User: Which surface of 3-phospho-D-glycerate guanylyltransferase from Sphingomonadaceae does this nanobody cover?

Target: MRCWIVIPVKAPQLCKTRLSPVLGEDERQKLVATMLRQTVSAAQAVAGREQVLLLGPSRHGLAEDIPLLTDPGRGLNVALISARDAAIGEGVDRLLILSADLPLIEPDDVTALLNLPRDGIAVAPDHAGTGTNALLLPLPGAAEFRFHYGEGSFAAHEAEAERLGLPFRSVQRPGLELDIDRPEELALWRRG

Starting nanobody: EVQLVESGGGLVKPGGSLRLSCAASGFKSNRGAMAWFRQAPGKEREFVSKIYSSGEIEYADSVKGRFTISRDNAKNSLYLQMNSLRAEDTAVYYCARERYNPNGTYYIWGQGTLVTVSS

Predicted starting complex, target first:
């Protein structure tokens, strides 16, 4: 069995602008870099170094040997289509799209996702229950899955699984649930 | 061995139509993206159209509305229907299979088929 864990990344100066009321630019960039390193480390501990790929314009100061899928610059959903097709073309059996914004992520969270049955789609929603912090696709069975990252993505991704006739599972874990994008999420993380 | 063999090129008048074919072997045509590129004399090879495993399609702006990419998985073949041809469409057209290595995507290329649009 071969799995890719793909972690989308943005240019550092475009990250976390919604945190600007509470964090300066340097603080935002340090937060982003810390969460990215934690997420990559948790994923690599489970899947091995060559099975964790960045999707974006650069490696963001991480090691130059980390595999990089180039983002074509037309938005996340378009970039993910390219990443999925690369995975299919390389004979990958499962694709995990994993947010870089998860300050509480641990290797056990990644293990829990990858231990799910191989026949279906799984989503880990954000703490509001409306977004997508992790998305697991069986390949090539989900080759026609349409990515709906954005507002209401959890429901849209559930609907895609239904359209394809694939089992759908929701995963709730503290390490997958809390993402940091807005001041209220940062405050939640700081309290606990 | 992966092979891509294009056919269907030729001489056509402006406003005319041609259908290009690409026979694929050594891989399944629906396992990864396939594309058409073209290279005019003295210019760099440029993107024309791509079809993903999902059936999703991209076109270059210069051909949108005039060219149609399609794939027949039973025949393991890729097609490009070219309508309303213009002199600037003159080029060698290449069938390509998209592949990946850790530094990005690359293509496996066919030999090309020449399309000449001339009065």
């Amino acid at each position: 069995m071969r799995c890719w864990i793909v972690i989308p990344v943005k240019a550092p100066q475009l990250c976390k602008t919604r945190l600007s009321p509470v964090l300066g630019e340097d603080e935002r960039q340090k937060l982003v870099a810390t969460m990215l390193r934690q997420t990559v480390s948790a994923a690599q501990a489970v899947a091995g170094r060559e099975q964790v790929l960045l999707l974006g314009p650069s490696r963001h100061g991480l090691a130059e040997d980390i595999p990089l899928l180039t983002d074509p610059g037309r938005g996340l959903n378009v970039a993910l289509i390219s990443a999925r097709d690369a995975a299919i073309g390389e004979g990958v059996d499962r694709l995990l799209i994993l947010s870089a914004d998860l300050p509480l992520i641990e290797p056990d969270d990644v293990t829990a996702l990858l231990n799910l049955p191989r026949d279906g789609i799984a989503v880990a929603p954000d703490h509001a229950g409306t977004g997508t912090n992790a998305l697991l696709l069986p390949l090539p069975g989900a080759a026609e899955f349409r990515f709906h990252y954005g507002e209401g993505s959890f429901a849209a991704h559930e609907a895609e699984a239904e359209r394809l006739g694939l089992p759908f599972r929701s995963v709730q874990r503290p390490g997958l649930e809390l993402d940091i994008d807005r001041p209220e999420e940062l405050a939640l993380w700081r309290r606990g | 061995e992966v092979q891509l063999v294009e056919s269907g090129g030729g001489l056509v008048k402006p406003g005319g139509s041609l259908r290009l074919s690409c026979a694929a072997s050594g891989f399944k045509s629906n396992r990864g993206a396939m594309a058409w590129f073209r290279q005019a004399p003295g210019k760099e090879r440029e993107f024309v159209s791509k079809i993903y495993s999902s059936g999703e399609i991209e076109y270059a702006d210069s051909v949108k509305g005039r060219f149609t990419i399609s794939r027949d998985n039973a025949k393991n073949s890729l097609y490009l229907q070219m309508n309303s041809l213009r002199a600037e469409d003159t080029a060698v057209y290449y069938c390509a299979r998209e592949r990946y290595n850790p530094n990005g995507t690359y293509y496996i290329w066919g030999q090309g088929t020449l399309v000449t649009v001339s009065s």

Reply: It covers a helical stretch of the target from I81 to E90, the strand residues W4, L53, L68 and L69, and nearby loops. Numbering is sequential along each chain, with no antibody scheme. All structures and binding outcomes here are computed estimates, and none has been measured. Each mutant is compared with the template, meaning the best design so far.

User: The binder's A33 in CDR1 hydrogen-bonds through its backbone to target D85, and its Y52 in CDR2 rests against target I81 and D85. Would A33V with Y52N be a gain or a loss for predicted binding?

Reply: A predicted gain, so this mutant becomes the template. Both new residues lie against D85, and N52 hydrogen-bonds to it. Elsewhere, binder S53 trades its backbone bond to D85 for contact with target I88, and binder R99 settles against target E90. A better fit around D85 may be responsible, but neither mutation can be credited alone.

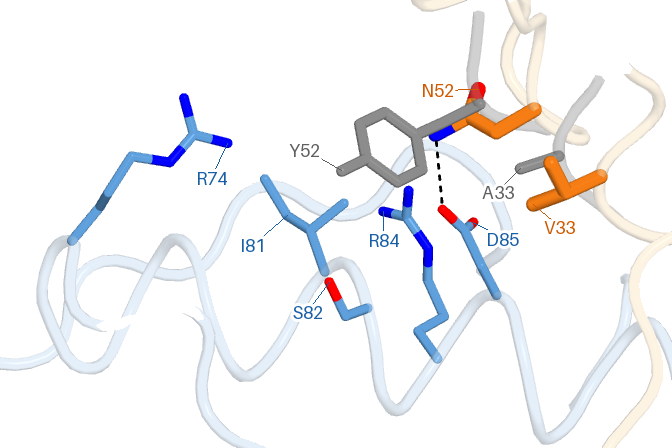
A33V and Y52N near target I81 and D85, with old side chains gray, new ones orange and target residues blue. Each close-up shows one of several predicted models, with close polar atoms joined by dashes; the text follows the consensus of the predictions, so the two can differ.

User: Binder R31 in CDR1 touches target I88 and P140, and binder E56 in CDR2 forms a salt bridge with target R84. Would R31Y with E56N make the binder better?

Reply: Probably not; it looks far worse in the predictions. No reliable pose emerges, so the new contacts are unknown. Neutral asparagine cannot keep the salt bridge, which may contribute.

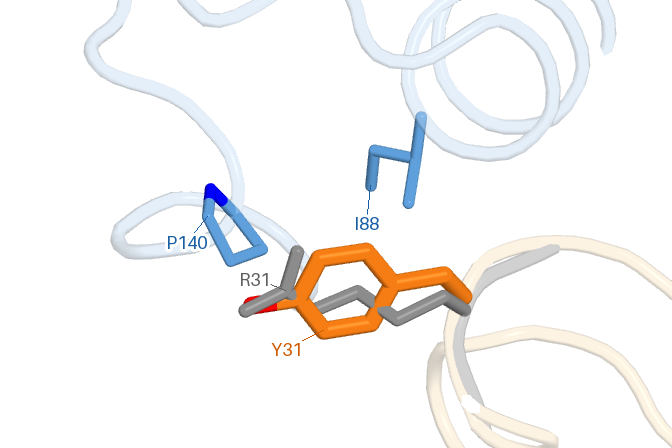
R31Y beside target I88 and P140.

User: Binder S54 in CDR2 sits against target E144. Is the S54G mutant predicted to bind less well than the template?

Reply: No; much better binding is predicted, and S54G is carried forward. G54 only grazes target A143 and E144. Removing the side chain may relieve crowding against this target loop, or allow CDR2 a backbone turn that suits glycine.

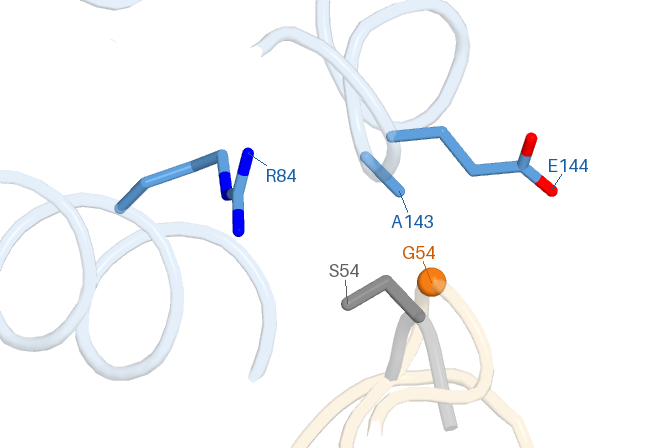
S54G with target R84, A143 and E144.

User: Statement: R31E, replacing the binder arginine that lies against target I88 and P140, would impair predicted recognition. True?

Reply: Not true; predicted recognition stays about steady, and the template keeps R31. E31 makes only glancing contact with target I88, G89 and P140. That the charge can be reversed suggests a positive charge is not essential here.

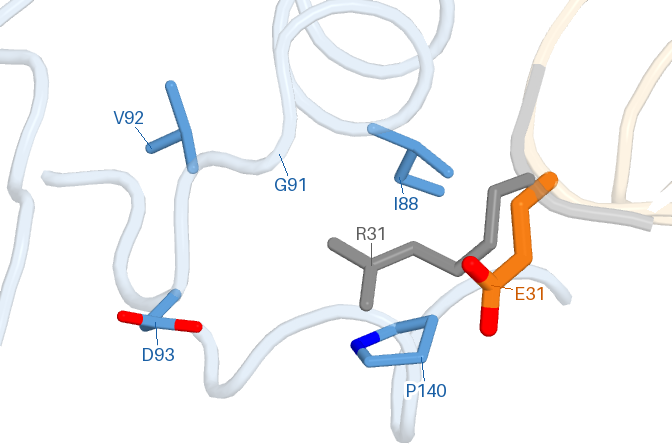
R31E with target I88, D93 and P140.

User: Binder G32 in CDR1 just brushes target D85, I88 and G89. Would G32N be a gain or a loss?

Reply: A loss in predicted binding, so glycine stays. N32 keeps only a faint contact with G89. Binder R97 loses its hydrogen bond to the G89 backbone, and binder R99 and Y100 lose their packing against target E90, though Y100 gains target A86. A side chain here probably nudges the binder out of its fit against the helix.

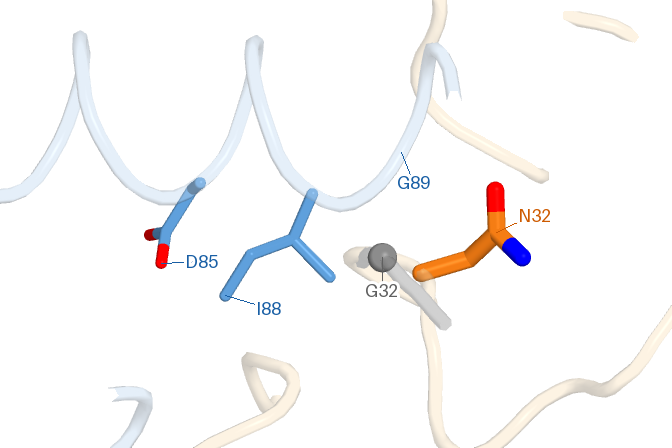
G32N beside target D85, I88 and G89.

User: Binder R99 in CDR3 lies against target E90 and forms a salt bridge with it. Would R99Y, together with G32N at that lightly touching glycine, make the binder better?

Reply: Probably not; it looks far worse, with no dependable pose predicted. Since G32N alone costs less, losing the charge pair with E90 plausibly adds to the damage.

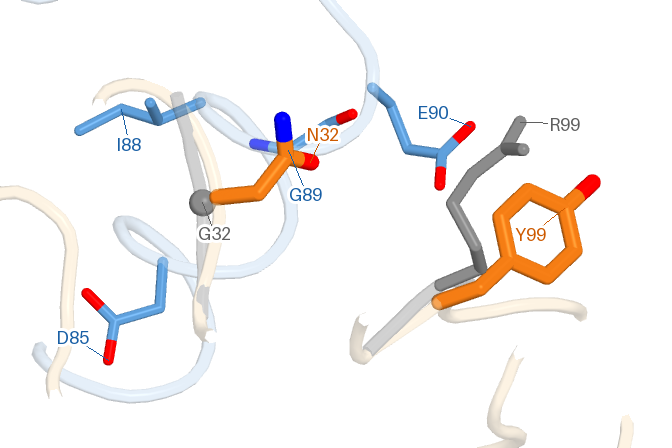
R99Y and G32N, laid onto the template's pose, with target D85, I88, G89 and E90.

User: Binder R31 still meets target I88 and P140, while binder N52 touches and hydrogen-bonds to target D85. Is weaker binding expected from R31L with N52Y?

Reply: Yes, much weaker binding is predicted, and the template stands. The mutant cannot be placed on the target with confidence, so contacts cannot show which mutation is responsible.

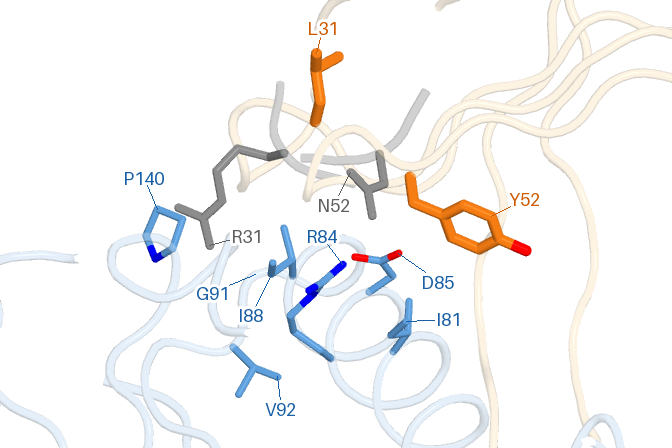
R31L and N52Y with target I81, D85, I88 and P140.

User: Binder T105 in CDR3 has no stable contact with the target. Statement: T105L, combined with N52Y at the asparagine bonded to target D85, would impair modelled recognition. True?

Reply: Not true; recognition is predicted to improve, and this mutant becomes the template. L105 reaches target L69, and Y52 lies across target I81 and D85. Binder S53 gains hydrogen bonds to D85 through its backbone and side chain, and binder E56 meets I81. In exchange, binder Y100 loses its contacts with target L68, and binder R99 its packing against target E90. Covering the hydrophobic L69 and I81 may explain the gain, though the two mutations are not separated. Tyrosine at 52 is evidently acceptable in this setting.

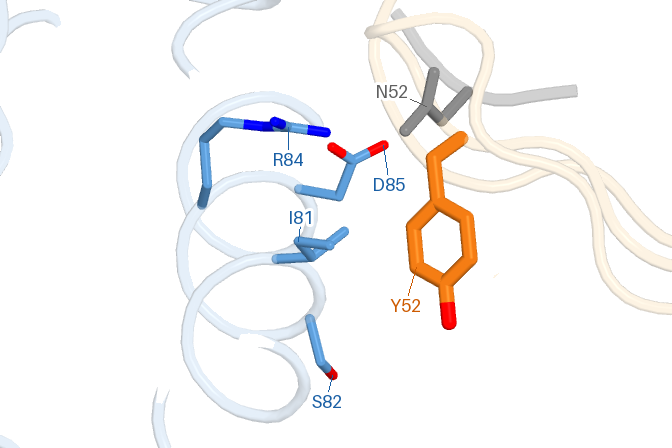
N52Y with target I81, S82, R84 and D85.

User: Binder G54 skims target R84, D85, A143 and E144. Binder Y100 in CDR3 nestles against target W4, L53, L69 and E90, with a backbone hydrogen bond to E90. Would G54E with Y100E be a gain or a loss?

Reply: A large predicted loss, leaving no trustworthy pose. Either mutation could be harmful: one brings a carboxylate near the acidic D85 and E144, and the other puts one on a mostly hydrophobic patch.

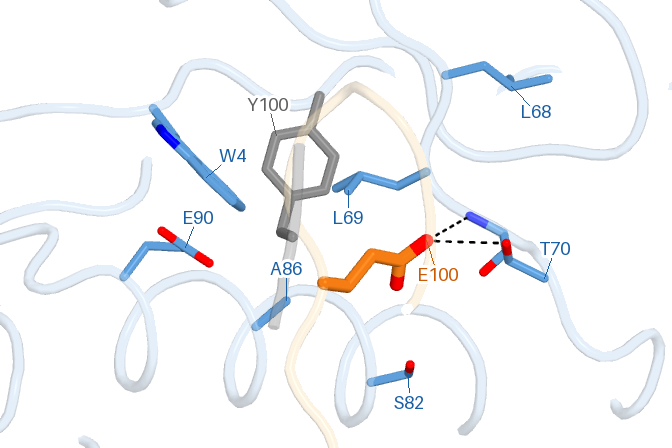
Y100E with target W4, L69, A86 and E90.

User: Would Y100I alone, at that same contact with target W4, L53, L69 and E90, make the binder better?

Reply: Probably not; it looks far worse, and the prediction settles on no convincing complex. Hydrophobicity alone seems insufficient. The shorter, branched isoleucine probably cannot span the patch as tyrosine's flat ring does.

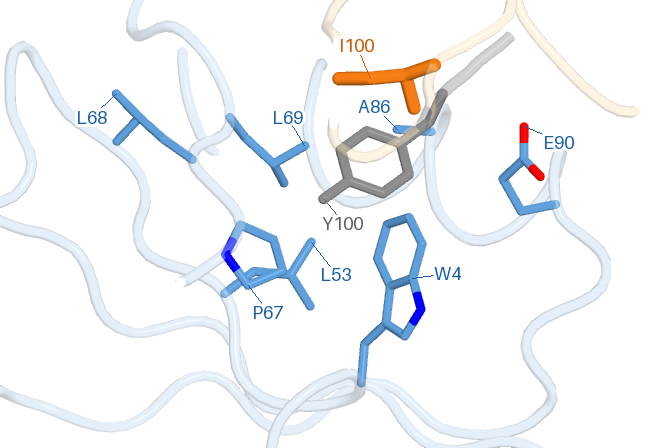
Y100I with target W4, L53, L69 and E90.

User: Binder S53 in CDR2 hydrogen-bonds to target D85, and binder P102 in CDR3 lightly touches target E50, R59, P67 and L68. Would the mutant with S53I and P102E be expected to bind less well than the template?

Reply: Yes, far weaker binding is predicted, with no reliable pose to inspect. Isoleucine lacks the hydroxyl that serine offers D85, and replacing proline may loosen CDR3. Either could account for it.

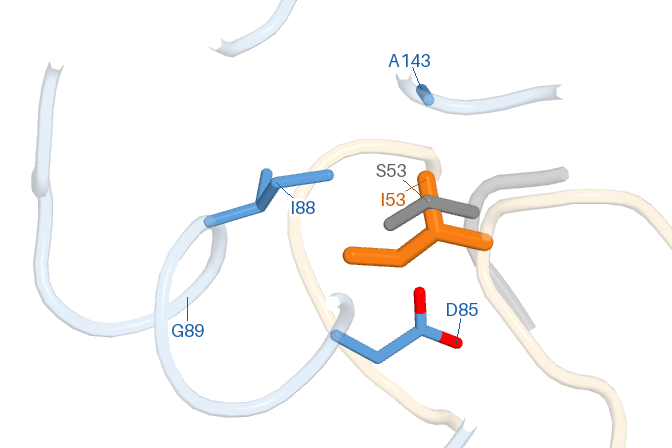
S53I with target D85, I88, G89 and A143.

User: Statement: G54N, at the binder glycine that skims target R84, D85, A143 and E144, would impair predicted recognition. True?

Reply: True, predicted recognition is severely impaired, and the binder's placement becomes uncertain. Both serine and asparagine fare much worse than glycine here without carrying a charge, which points to limited room or backbone geometry.

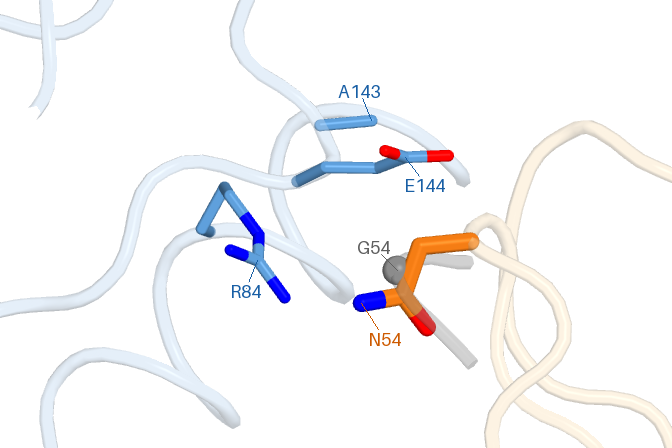
G54N beside target R84, A143 and E144.

User: Binder E56 touches target I81 and pairs with target R84, while binder R99 pairs with target E90. Would E56N with R99G be a gain or a loss?

Reply: A large loss in computed binding, and no credible pose emerges. The mutations remove salt bridges at separate points along the helix, a likely cause, although their individual costs are unknown.

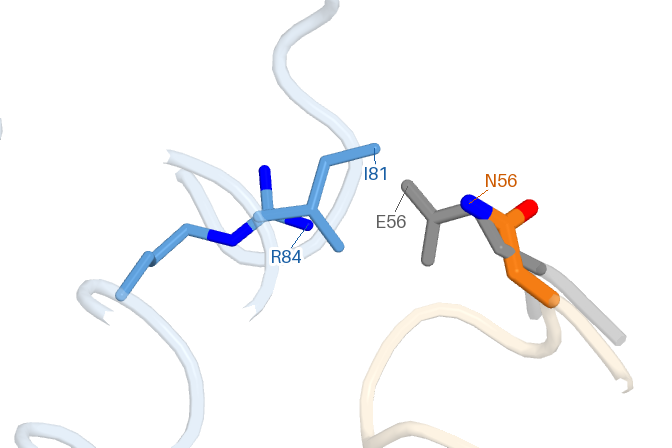
E56N with target I81 and R84.

User: In this template, binder R31 rests on target I88 and binder L105 on target L69. Would R31Q with L105E make the binder better?

Reply: Probably not; it is predicted to be far worse. Q31 keeps the modelled contact with I88, but E105 finds no lasting partner. Binder E56 also ends up near the like charge of target D85, while binder Y100 regains target L68. Losing the hydrophobic contact with L69 is a plausible cause, though L105E is not isolated.

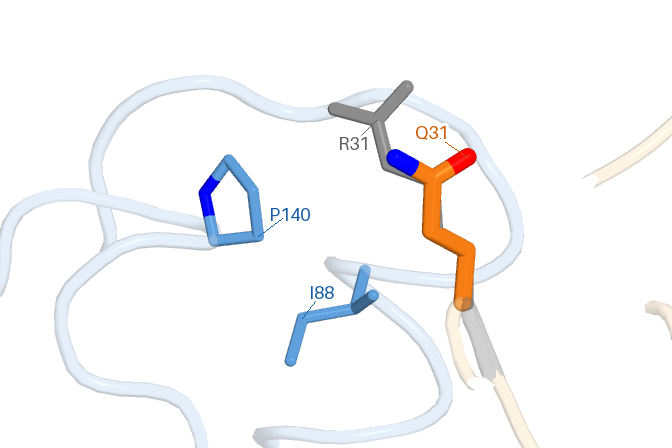
R31Q beside target I88 and P140.

User: With binder R31 on target I88, and binder G32 brushing target D85, I88 and G89, is weaker binding expected from R31Y with G32E?

Reply: Yes, much weaker binding is predicted. Y31 spreads over target I88, P140 and A143, but E32 holds no steady contact. The binder also loses the hydrogen bonds from R97 to target G89 and from Y100 to target E90, and its L105 leaves target L69. The resemblance to G32N suggests that a side chain at 32 unseats CDR3, although R31Y may contribute.

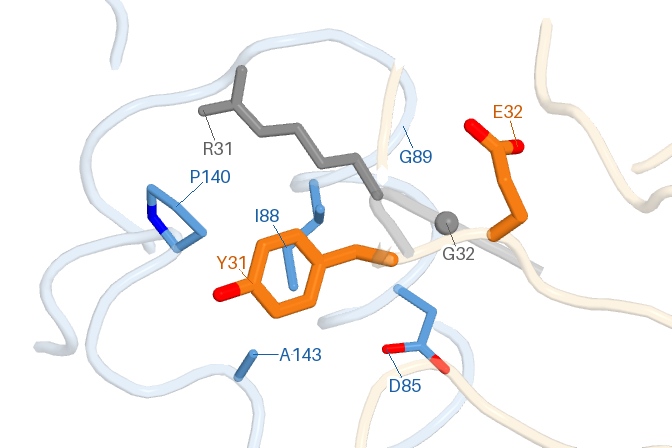
R31Y and G32E with target D85, I88, G89, P140 and A143.

User: Binder V33 lies against target D85. Statement: V33A, together with R31L at the contact with target I88, would impair modelled recognition. True?

Reply: True, recognition is expected to be impaired, so the template is kept. L31 loses I88 and only grazes target G89. A33 still touches D85 and adds a backbone hydrogen bond, so its contacts do not explain the decline. The lost I88 contact is not a sufficient explanation either, since R31E weakens it at no apparent cost.

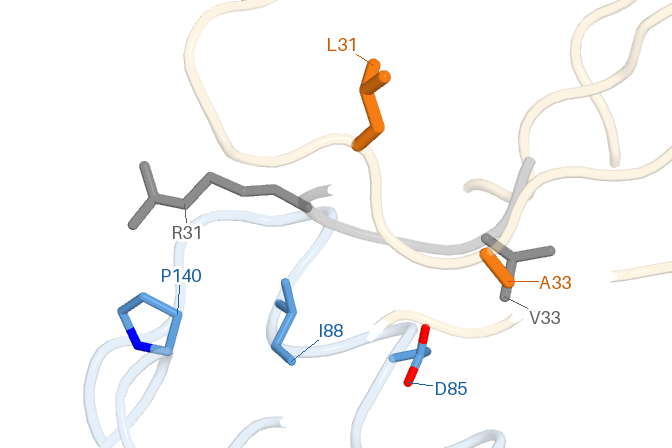
R31L and V33A with target D85, I88 and P140.

User: Binder G54 has only light contacts around target R84 and E144, as does binder P102 around target E50 and P67. Would G54H with P102I be a gain or a loss?

Reply: A large predicted loss, without a well-defined pose. A bulky histidine at 54 fits the idea that this position needs glycine, but the effect of P102I cannot be told apart.

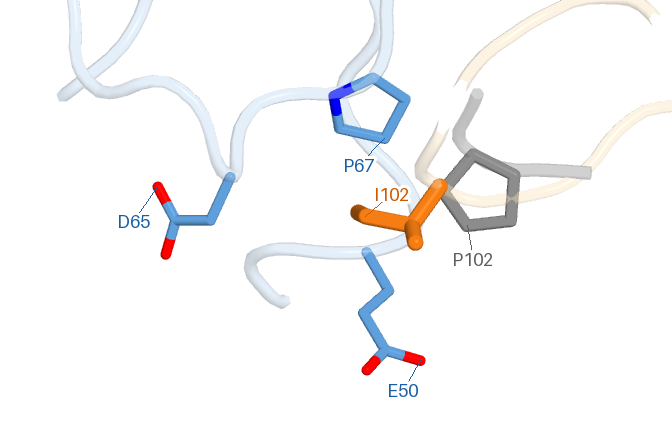
P102I with target E50, D65 and P67.

User: Which design ranks best overall?

Reply: The template carrying A33V, S54G and T105L, with position 52 back at its starting tyrosine. It is predicted to bind far better than the starting nanobody, and its interface is modelled with confidence.

Its sequence: EVQLVESGGGLVKPGGSLRLSCAASGFKSNRGVMAWFRQAPGKEREFVSKIYSGGEIEYADSVKGRFTISRDNAKNSLYLQMNSLRAEDTAVYYCARERYNPNGLYYIWGQGTLVTVSS

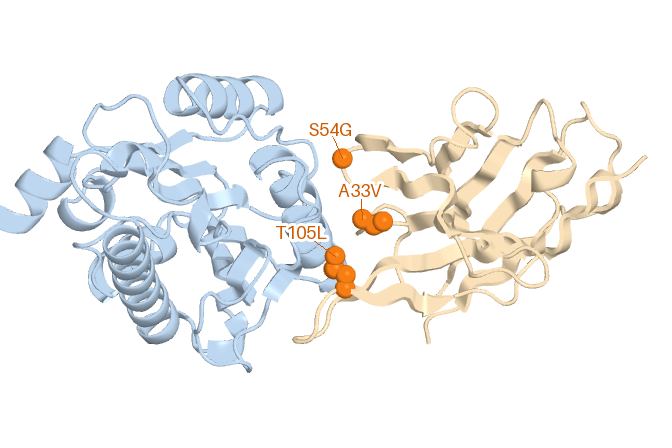
The whole final complex, with the target pale blue, the binder pale orange and the side chains that differ from the start as orange spheres.

User: What does this target want from a binder?

Reply: The predictions favor hydrophobic cover for its strands and polar partners for its helix. On the strands, that means tyrosine at binder position 100, over target W4, L53 and L69, and probably leucine at 105 against L69.

Along the helix, the favored design surrounds target D85 with binder V33, Y52 and the hydrogen-bonding S53, while binder R97 bonds to the backbone of target G89. Binder E56, E58 and R99 form salt bridges with target R84, R74 and E90, respectively. Support for these residues comes from modelled contacts and paired mutations, so their individual worth is less certain.

Single mutations argue most clearly for Y100 and for glycine at binder positions 32 and 54, whereas position 31 tolerates at least a charge reversal. The predictions favor leaving positions 32 and 54 free of side chains, keeping the ring at 100 and the salt bridges, and avoiding acidic residues over the hydrophobic patch around target L69.